Target, a flavodoxin-like domain-containing protein from Actinomycetes: MEPVNVAIIYYSATGNLHALARAAADGAEKAGAHVRLRKVAELAPSEAIQAVPAWAQHVQDSADVVTASTDDIAWADAVLFGTPTRFGNPSGQLKAFIDSAGILWRQGKLADKVYSAFTASGTIHGGQESTILALSNVFYHWGGIIVPPATPIRSRPRGEIPTAPPMWPAMGRPAT
Binder, starting design: GVSVFTVVYDASLYIVILLDGELFVFEIDRENKSVRVLANGVDLGAERIEEAYFEGDELVIVHS

In silico complex, binder last:
């Protein structure tokens, strides 16, 4: 079985998306995938970045991460895009990278690849769903394949008993 | 903080990440050469993943 080529292409301002992208890349490599972990370029001038210590620190901390090119998309079987949520949309930095793929789109080199996206926000309902939908529209126009979630997931605190049906209505059972 | 677990099930590897109390789950399908995002910032309010495993076809995540 030939290894899958996975490109993980992300923007991170203060490190959250970088941590997610790194964990995804490390896990994919453990699965035997060939992985390209790539950041997208900053758009703001240096003075604006330096005025915000957490932003400046992250730019330094991520300096060794290779900057994405559209060749990374062409190489991949599957592309995972990561972005913070910005007013319910992808970051401008990621969108600028996406806009640079127009030549590959015209050449038919974006079609029939698997595309997926992840995002992070500091608030519940902070526009994560609309950000993913916006990226899904990109994937649709590229002729990409979007694979829907099919695996059910359940979470529980450690030590909580598994969920069981009530044995009798008056006795109720804790839920997980 | 970041807590990471990986689970192999069938032809797939599942990467379970807890970042600042939010759950992310990625699936790498080696047979179909695909990647899925199964959970995308689901608030658990937890600090770490204790274990992750399959019970039948359901991925179970135990947290603290």
């Amino acid at each position: 079985m030939e290894p899958v080529n996975v490109a993980i292409i992300y923007y991170s301002a203060t490190g959250n998306l970088h941590a997610l992208a790194r964990a995804a890349a490390d896990g994919a490599e453990k699965a035997g995938a060939h992985v390209r972990l790539r950041k997208v370029a900053e758009l703001a001038p240096s003075e604006a970045i330096q005025a915000v210590p957490a932003w400046a620190q992250h730019v330094q901390d991520s300096a060794d991460v290779v900057t994405a090119s559209t060749d990374d998309i062409a190489w991949a079987d599957a592309v995972l895009f990561g972005t913070p949520t910005r007013f319910g949309n992808p970051s401008g930095q990621l969108k600028a990278f996406i806009d640079s793929a127009g030549i590959l789109w015209r050449q038919g080199k974006l079609a029939d690849k698997v595309y997926s996206a992840f995002t992070a926000s500091g608030t519940i309902h902070g526009g994560q769903e609309s950000t993913i939908l916006a990226l899904s529209n990109v994937f649709y126009h590229w002729g990409g394949i979007i694979v829907p979630p099919a695996t059910p997931i359940r979470s529980r605190p450690r030590g909580e008993i598994p969920t069981a049906p009530p044995m009798w209505p008056a006795m109720g059972r804790p839920a997980t | 903080g970041v807590s990471v677990f990986t689970v192999v099930y069938d032809a797939s590897l599942y990467i379970v990440i807890l970042l600042d109390g939010e759950l992310f789950v990625f699936e790498i399908d080696r047979e179909n050469k695909s990647v899925r995002v199964l959970a995308n910032g689901v608030d658990l309010g937890a600090e770490r993943i204790e274990e992750a495993y399959f019970e039948g076809d359901e991925l179970v995540i135990v947290h603290s």

Everything said here about binding, from the structures to the outcome of each trial, rests on computed predictions, not on measurements.

Trial 1 starts from the design above, which serves as the first reference, and makes two substitutions on the binder's second strand, L13I and I15Y. Together they are predicted to leave the hold of the binder on the target much looser than in the reference, which stays as it was. In the reference, the binder's Leu13 rests on the target's Ala31, and its Ile15 lies against the target's Ala24 and Gly27. Ile13 keeps its neighbor, while Tyr15 touches Ala23 and Gly27 and gives up Ala24. A likely reason is that the bulky tyrosine ring suits this surface of small helix residues poorly, but the trial cannot separate the two changes.

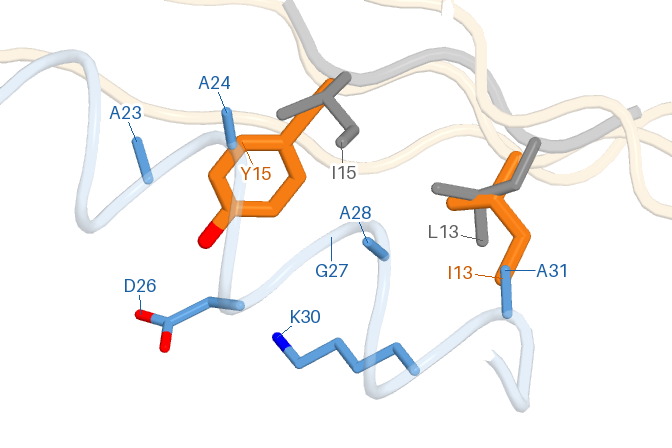
Close-up of L13I and I15Y beside the target's Ala23, Ala24, Gly27 and Ala31, with the old side chains in gray, the new ones in orange and the target's residues in blue. Each close-up shows one of several predicted models, with close polar atoms joined by dashes; the description keeps to bonds found in a majority of the models.

Trial 2 pairs N32R, in a loop, with R36V, on the binder's fourth strand. Annotation for the binder: N32R with R36V is predicted to make it bind the target better, and the design becomes the new reference. Residue 32 has no steady contact with the target as either asparagine or arginine. At position 36, the arginine lies against the target's Val147, and the valine that replaces it reaches both Val147 and Pro149. The gain probably reflects an uncharged, greasy side chain meeting greasy neighbors, though N32R is never tested alone.

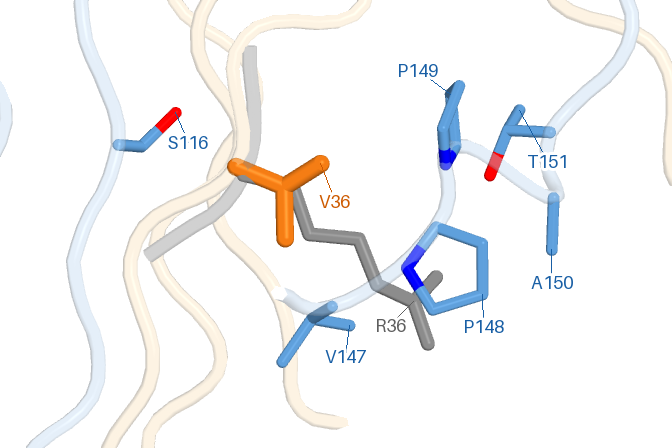
Close-up of R36V beside the target's Val147 and Pro149.

Trial 3 combines E22D on the third strand, V36K on the fourth and L59Q on the sixth. Model output for E22D, V36K and L59Q: strongly impaired predicted binding to the target, so the reference is unchanged. In the reference, the binder's Glu22 only grazes the target's Ser121, Val36 covers Val147 and Pro149, and Leu59 pairs backbone to backbone with Pro152 and Arg154 while its side chain rests on Ile153. For the variant, the model finds no placement it trusts, so there are no new contacts to read. Polar or charged groups at positions 36 and 59, where greasy ones had been, may be to blame, but the shares cannot be divided.

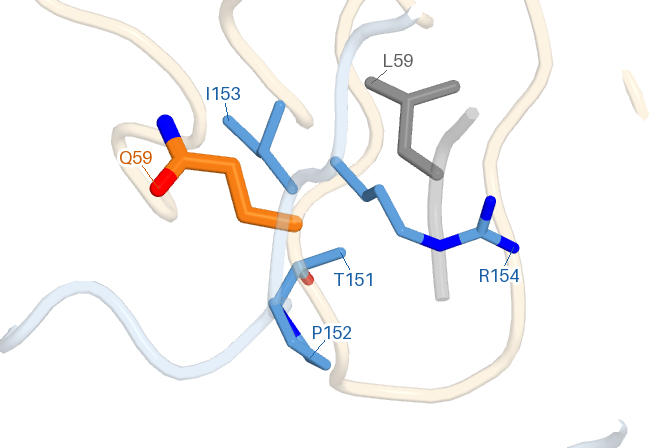
Close-up of L59Q, laid onto the earlier design's pose, near the target's Pro152, Ile153 and Arg154.

Trial 4 makes a single substitution, L59Y, at that same position on the sixth strand. In the L59Y variant, the bond with the target is predicted to be far weaker than in the reference, which is kept. The binder's Leu59 has its side chain on the target's Ile153 and its backbone paired with Pro152 and Arg154. With tyrosine, the model again offers no reliable arrangement. Here the change stands alone, so the loss belongs to it. The inference is that this site has little tolerance for a larger, partly polar ring.

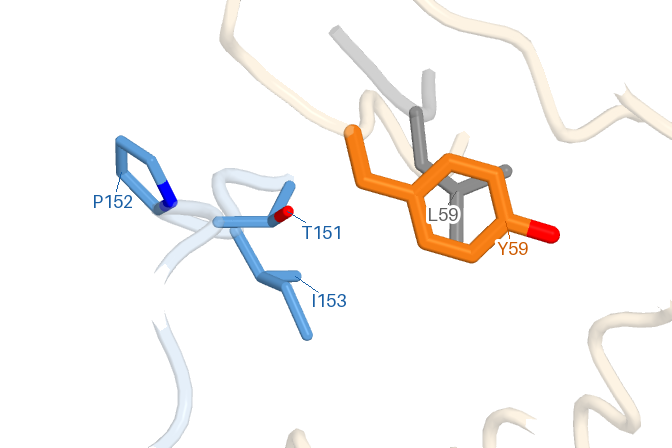
Close-up of L59Y near the target's Pro152 and Ile153.

Trial 5 reverses a charge on the fifth strand with E50R. If E50R is engineered into this binder, the target is predicted to find it a practically unchanged partner, and the reference stays in place. The binder's Glu50 forms a salt bridge with the target's Arg158 and lies against it. Arg50 still lies against Arg158, but now the two carry like charges. One would expect that to cost something. Since it hardly does, the salt bridge probably contributes little to the predicted binding.

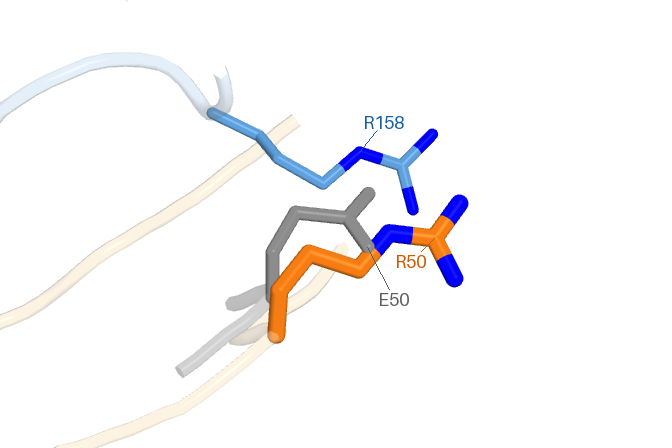
Close-up of E50R beside the target's Arg158.

Trial 6 tests I61S on the sixth strand. I61S is predicted to leave the hold of the binder on the target much looser than in the reference, which is not replaced. The binder's Ile61 pairs through its backbone with the target's Arg154 and Arg156, and its side chain covers Ile153 and Ser155. Ser61 keeps the backbone pairing and adds a hydrogen bond to Ser155, but it no longer covers Ile153. The binder's Val36 also lets go of Pro149, and its Val62 of Arg156. The likely lesson is that a small polar group is a poor substitute for a greasy one beside Ile153, even when it finds a hydrogen bond.

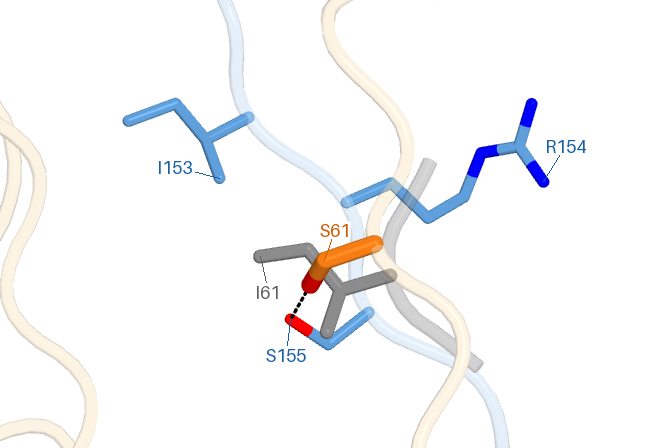
Close-up of I61S beside the target's Ile153, Arg154 and Ser155.

Trial 7 joins L13R on the second strand with V35D on the fourth. Annotation for the binder: L13R with V35D is predicted to make it bind the target worse, and the reference holds. The binder's Leu13 lies on the target's Gly27 and Ala31, and Arg13 keeps only Ala31. Val35 sits against Val6, Ala78 and Leu80, whereas Asp35 retains Ala78 and gains hydrogen bonds, including one to the backbone of Val79 and one to Ser116. The new bonds do not make up for the change. A charged acid among greasy residues is a plausible cause, but Arg13 may share it.

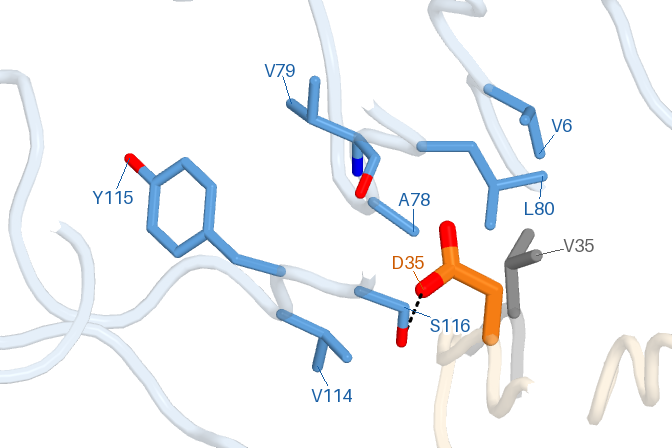
Close-up of V35D among the target's Val6, Ala78, Val79, Leu80 and Ser116.

Trial 8 makes one substitution, V37T, on the fourth strand. Model output for V37T: improved predicted binding to the target, and the variant becomes the reference. The binder's Val37 has its backbone hydrogen-bonded to the target's Ser116 and its side chain against Phe118. Thr37 keeps the backbone bond, and its side chain adds hydrogen bonds to Ser116 and to the backbone of Ala117, at the price of the contact with Phe118. Nearby, the binder's Val35 loses touch with Val6. Threonine is about the size of valine but carries a hydroxyl, which probably explains the gain.

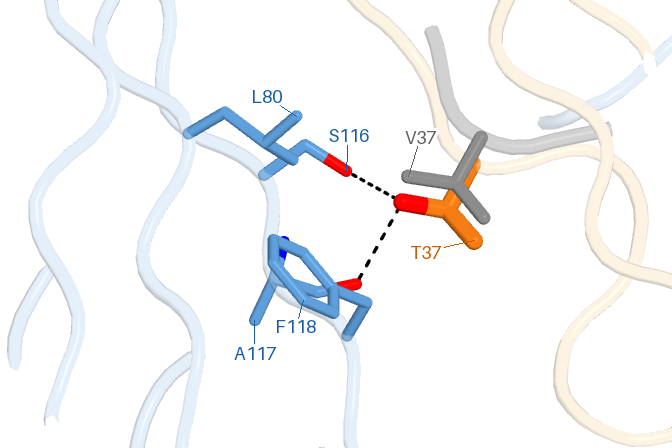
Close-up of V37T beside the target's Ser116, Ala117 and Phe118.

Trial 9 groups E31P, in a loop, with E58D and L59F on the sixth strand. In the variant carrying E31P, E58D and L59F, the bond with the target is predicted to be far weaker than in the reference, which remains. The listed contacts change surprisingly little at these sites. Pro31 still touches the target's Met1, Asp58 keeps its salt bridge with Arg154 but leaves Pro152, and Phe59 retains both the backbone pairing and Ile153. Elsewhere, the binder's Tyr14 loses Thr151 and its Leu44 loses Ser155. These contacts do not account for so large a drop, and no single substitution can be blamed.

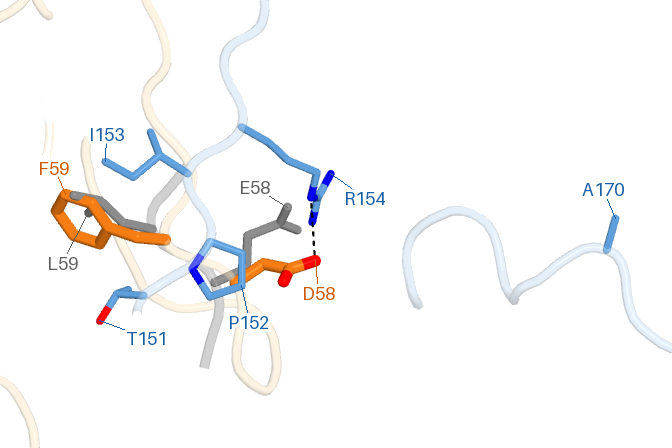
Close-up of E58D and L59F near the target's Pro152, Ile153 and Arg154.

Trial 10 brings together E31R and D57N, both in loops, and E55D on the fifth strand. If E31R, E55D and D57N are engineered into this binder, the target is predicted to find it a nearly unchanged partner, and the reference is retained. The binder's Arg31 now only brushes the target's Met1, which Glu31 had covered. Asp55 preserves the salt bridge that Glu55 makes with Arg154. Residue 57 skims Thr151 and Pro152 in either form. The result fits the idea that an acid at position 55 matters more than its length, since the opposite charge facing Arg154 is kept.

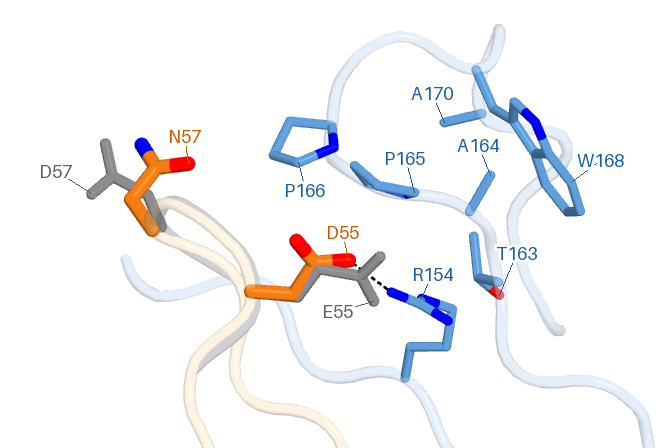
Close-up of E55D and D57N near the target's Arg154 and its neighbors.

Trial 11 returns to the sixth strand with I61G, alongside D57S in the loop before it. Together, D57S and I61G are predicted to leave the hold of the binder on the target much looser than in the reference, which is kept. The binder's Ile61 covers the target's Ile153 and Ser155 and pairs with Arg154 and Arg156, while Asp57 makes only slight contact. The model gives no dependable pose for the variant. Glycine has no side chain to offer Ile153, which is the likelier source of the loss, though D57S is not ruled out.

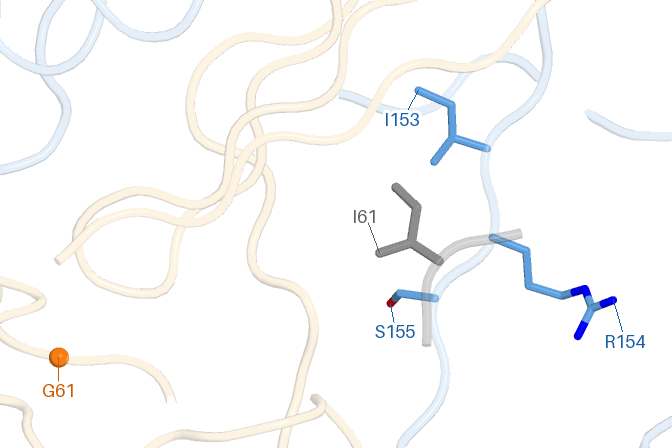
Close-up of I61G, laid onto the earlier design's pose, near the target's Ile153, Arg154 and Ser155.

Trial 12 assembles E22R on the third strand, E50R on the fifth and I61V on the sixth. Annotation for the binder: E22R, E50R and I61V are together predicted to make it bind the target no differently, or nearly so, and the reference is not displaced. The binder's Arg22 gains a hydrogen bond to the backbone of the target's Ser121. Arg50 again faces Arg158 with like charge. Val61 keeps the backbone pairing with Arg154 and Arg156 but loses the side-chain contacts with Ile153 and Ser155. Valine is shorter than isoleucine yet still greasy, which may be why position 61 appears to accept it.

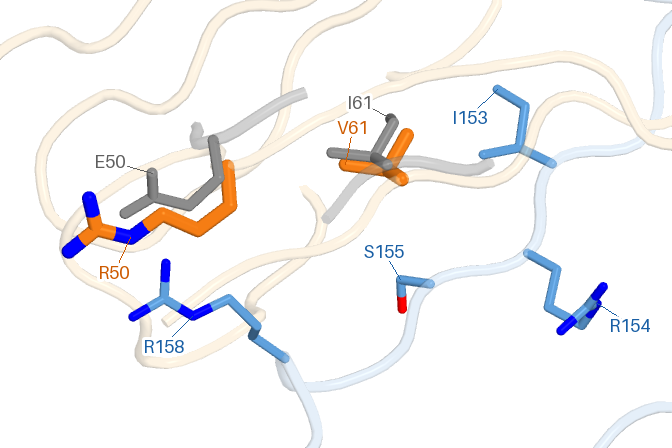
Close-up of E50R and I61V near the target's Arg158, Ile153 and Ser155.

Trial 13 couples F24L on the third strand with E55L on the fifth. Model output for F24L with E55L: impaired predicted binding to the target, leaving the reference in force. The binder's Leu24 still covers the target's Leu20 and also reaches Phe118, so that site loses no listed contact. Leu55, by contrast, has no steady contact, and the salt bridge from Glu55 to Arg154 is gone. That lost charge pair is a reasonable suspect, but the loss of the phenylalanine ring at position 24 cannot be excluded.

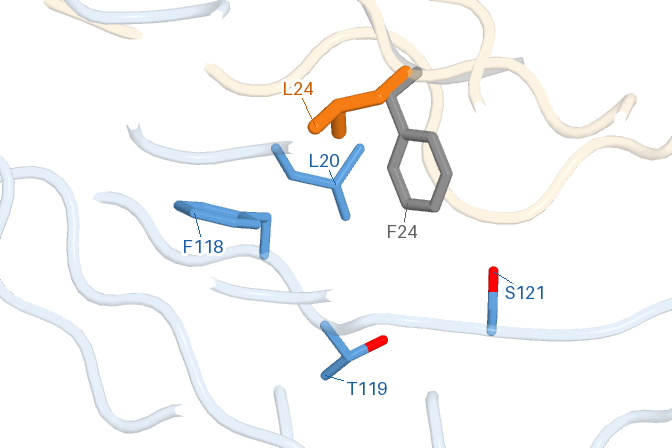
Close-up of F24L beside the target's Leu20 and Phe118.

Trial 14 changes one residue on the third strand, E22F. In the E22F variant, the bond with the target is predicted to be about as strong as in the reference, which carries on. The binder's Glu22 only skims the target's Ser121 and Gly122, and Phe22 finds no steady contact at all. Farther away, the binder's Leu44 drops Ser155. The small effect makes sense if position 22 lies at the margin of the interface, where a side chain has little to gain or lose.

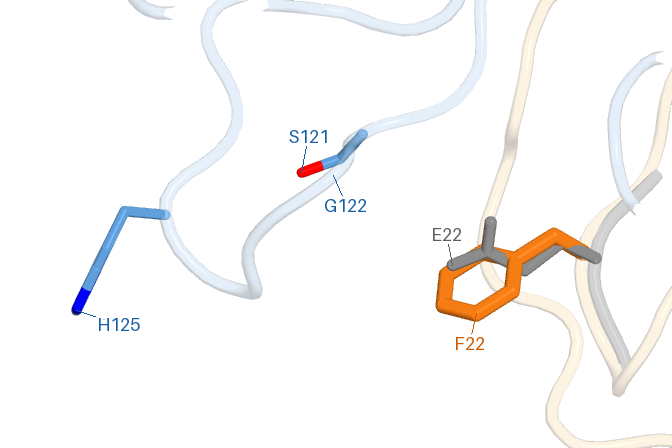
Close-up of E22F near the target's Ser121 and Gly122.

Trial 15 tries L38Y on the fourth strand. If L38Y is engineered into this binder, the target is predicted to find it a looser partner, and the reference is kept. The binder's Leu38 lies against the target's Pro149, Thr151 and Ile153. Tyr38 touches all of them and adds hydrogen bonds to Thr151 and to the backbones of Ala150 and Thr151. On paper the site looks richer than before. The only listed loss is the distant contact between the binder's Leu44 and Ser155, so the contacts do not explain the result.

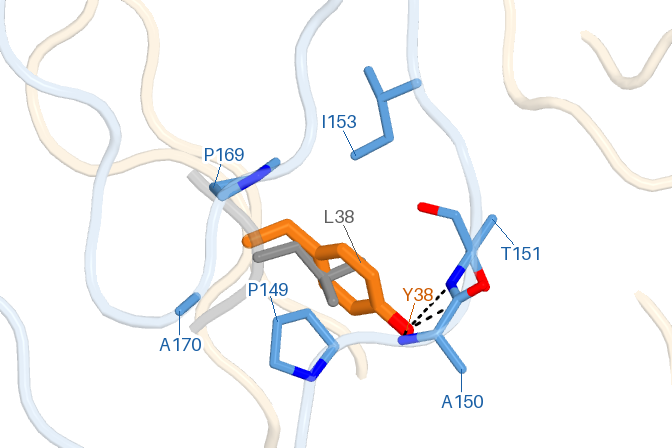
Close-up of L38Y beside the target's Pro149, Ala150, Thr151 and Ile153.

Trial 16 combines E27K on the third strand, E55S on the fifth and V60L on the sixth. E27K, E55S and V60L are together predicted to leave the hold of the binder on the target looser than in the reference, which is unchanged. The binder's Lys27 skims the target's Thr151 as Glu27 does, and Leu60 covers Arg154 as Val60 does. Ser55 has no steady contact, so the salt bridge with Arg154 disappears. The binder's Tyr53 also loses its hydrogen bond to Arg156. As in trial 13, losing the acid at position 55 is a plausible cause, again without proof.

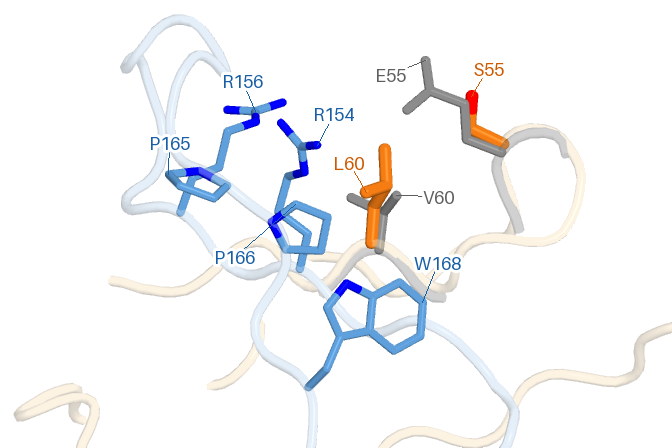
Close-up of E55S and V60L near the target's Arg154 and Arg156.

Trial 17 places a proline on the second strand with L19P. Annotation for the binder: L19P is predicted to make it bind the target much worse, so the reference stays. The binder's Leu19 covers the target's Asn16 and Leu20, while Pro19 barely grazes Leu20. A new hydrogen bond from the binder's Glu27 to Thr151 does not compensate. Proline is smaller than leucine and tends to disrupt strands, so both the lost greasy cover and a disturbed strand may contribute.

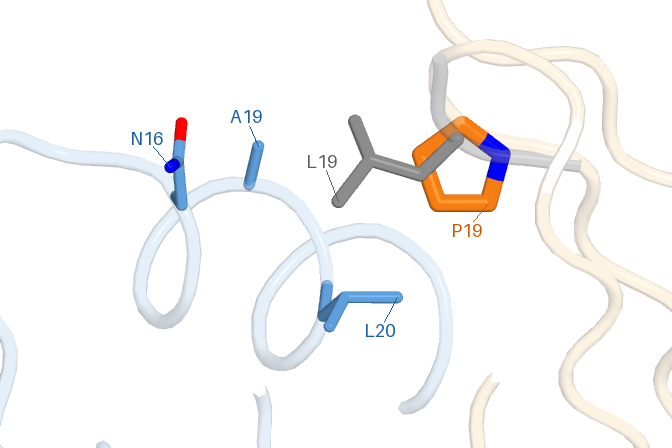
Close-up of L19P beside the target's Asn16 and Leu20.

Trial 18 unites D20N, in the loop after the second strand, with V35L on the fourth strand and I61V on the sixth. Model output for D20N, V35L and I61V: improved predicted binding to the target, and this design becomes the reference. The binder's Asn20 forms a hydrogen bond to the target's Asn16, which Asp20 only brushes. Leu35 trades Ala78 for Val6 and Ile8 while holding on to Leu80. Val61 keeps the backbone pairing and Ser155 but not Ile153. The longer greasy side chain at position 35 probably helps, although the trial does not isolate it.

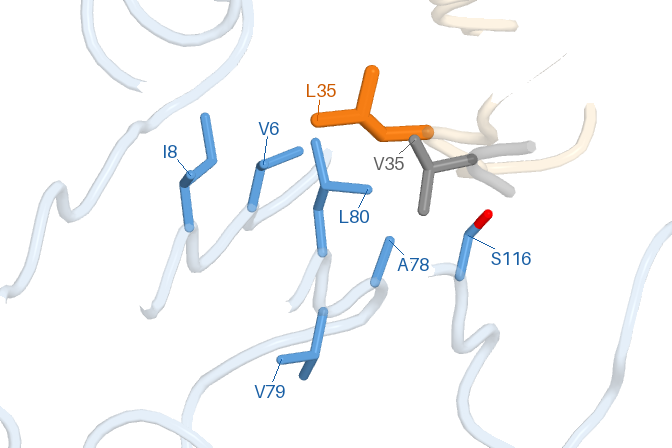
Close-up of V35L among the target's Val6, Ile8, Ala78 and Leu80.

Trial 19 puts F26N on the third strand together with E58H on the sixth. In the F26N and E58H variant, the bond with the target is predicted to be far weaker than in the reference, which is retained. The binder's Phe26 lies against the target's Ala24, Leu80 and Phe118, and its Glu58 covers Pro152 and forms a salt bridge with Arg154. The model cannot place the variant with confidence. Swapping a large ring for a small polar group at a greasy site is a likely cause, but the lost acid at position 58 may matter too.

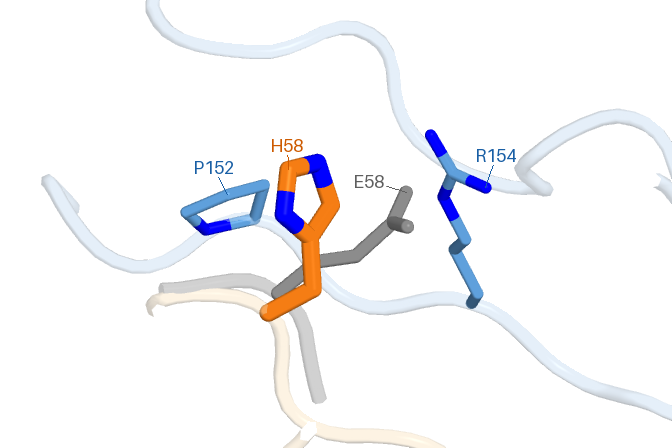
Close-up of E58H near the target's Pro152 and Arg154.

The overall best is therefore the design from trial 18, predicted to bind far better than the starting design. It carries D20N, N32R, V35L, R36V, V37T and I61V.

Binder, final design: GVSVFTVVYDASLYIVILLNGELFVFEIDRERKSLVTLANGVDLGAERIEEAYFEGDELVVVHS

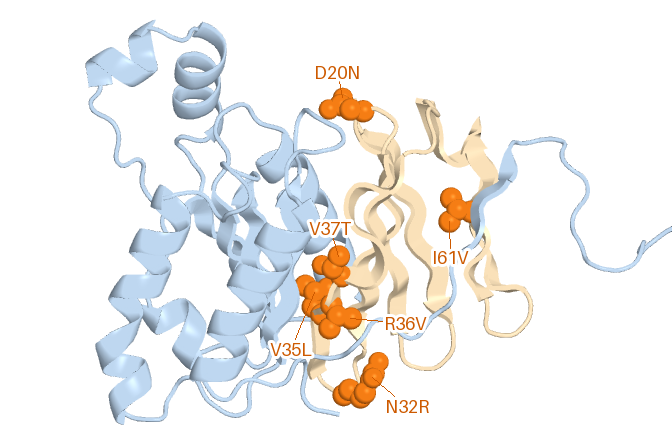
The whole final complex, with the target in pale blue, the binder in pale orange and the side chains that differ from the starting design shown as orange spheres.

What this target wants from a binder, as far as the predictions go, is a greasy sheet surface with polar groups in a few chosen places. Against the target's helix residues Asn16 to Ala31, they favor leucine at 13 and 19 and isoleucine at 15, and they speak against proline at 19. Phenylalanine at 26 spans the helix and the neighboring strands, and asparagine there looks unwise. Toward Val6, Ile8 and Leu80, leucine at 35 looks best and aspartate poor, though both were tested in company.

At position 36, valine suits Val147 and Pro149 better than arginine or lysine appears to, with the same caution. Threonine at 37 is the clearest gain, because it was tested alone and meets Ser116 and Ala117 with hydrogen bonds. Leucine at 38 is preferred to tyrosine.

Along the target's Pro152 to Arg158, the binder's last strand needs leucine at 59, where every replacement tried coincides with a large loss, and isoleucine or valine at 61, not serine or, probably, glycine. An acid at 55, facing Arg154, seems worth keeping. Positions 22 and 50 are forgiving. The general warning is that added hydrogen bonds do not reliably repay a poor fit: they accompany the gain at 37, but also the losses with serine at 61 and tyrosine at 38.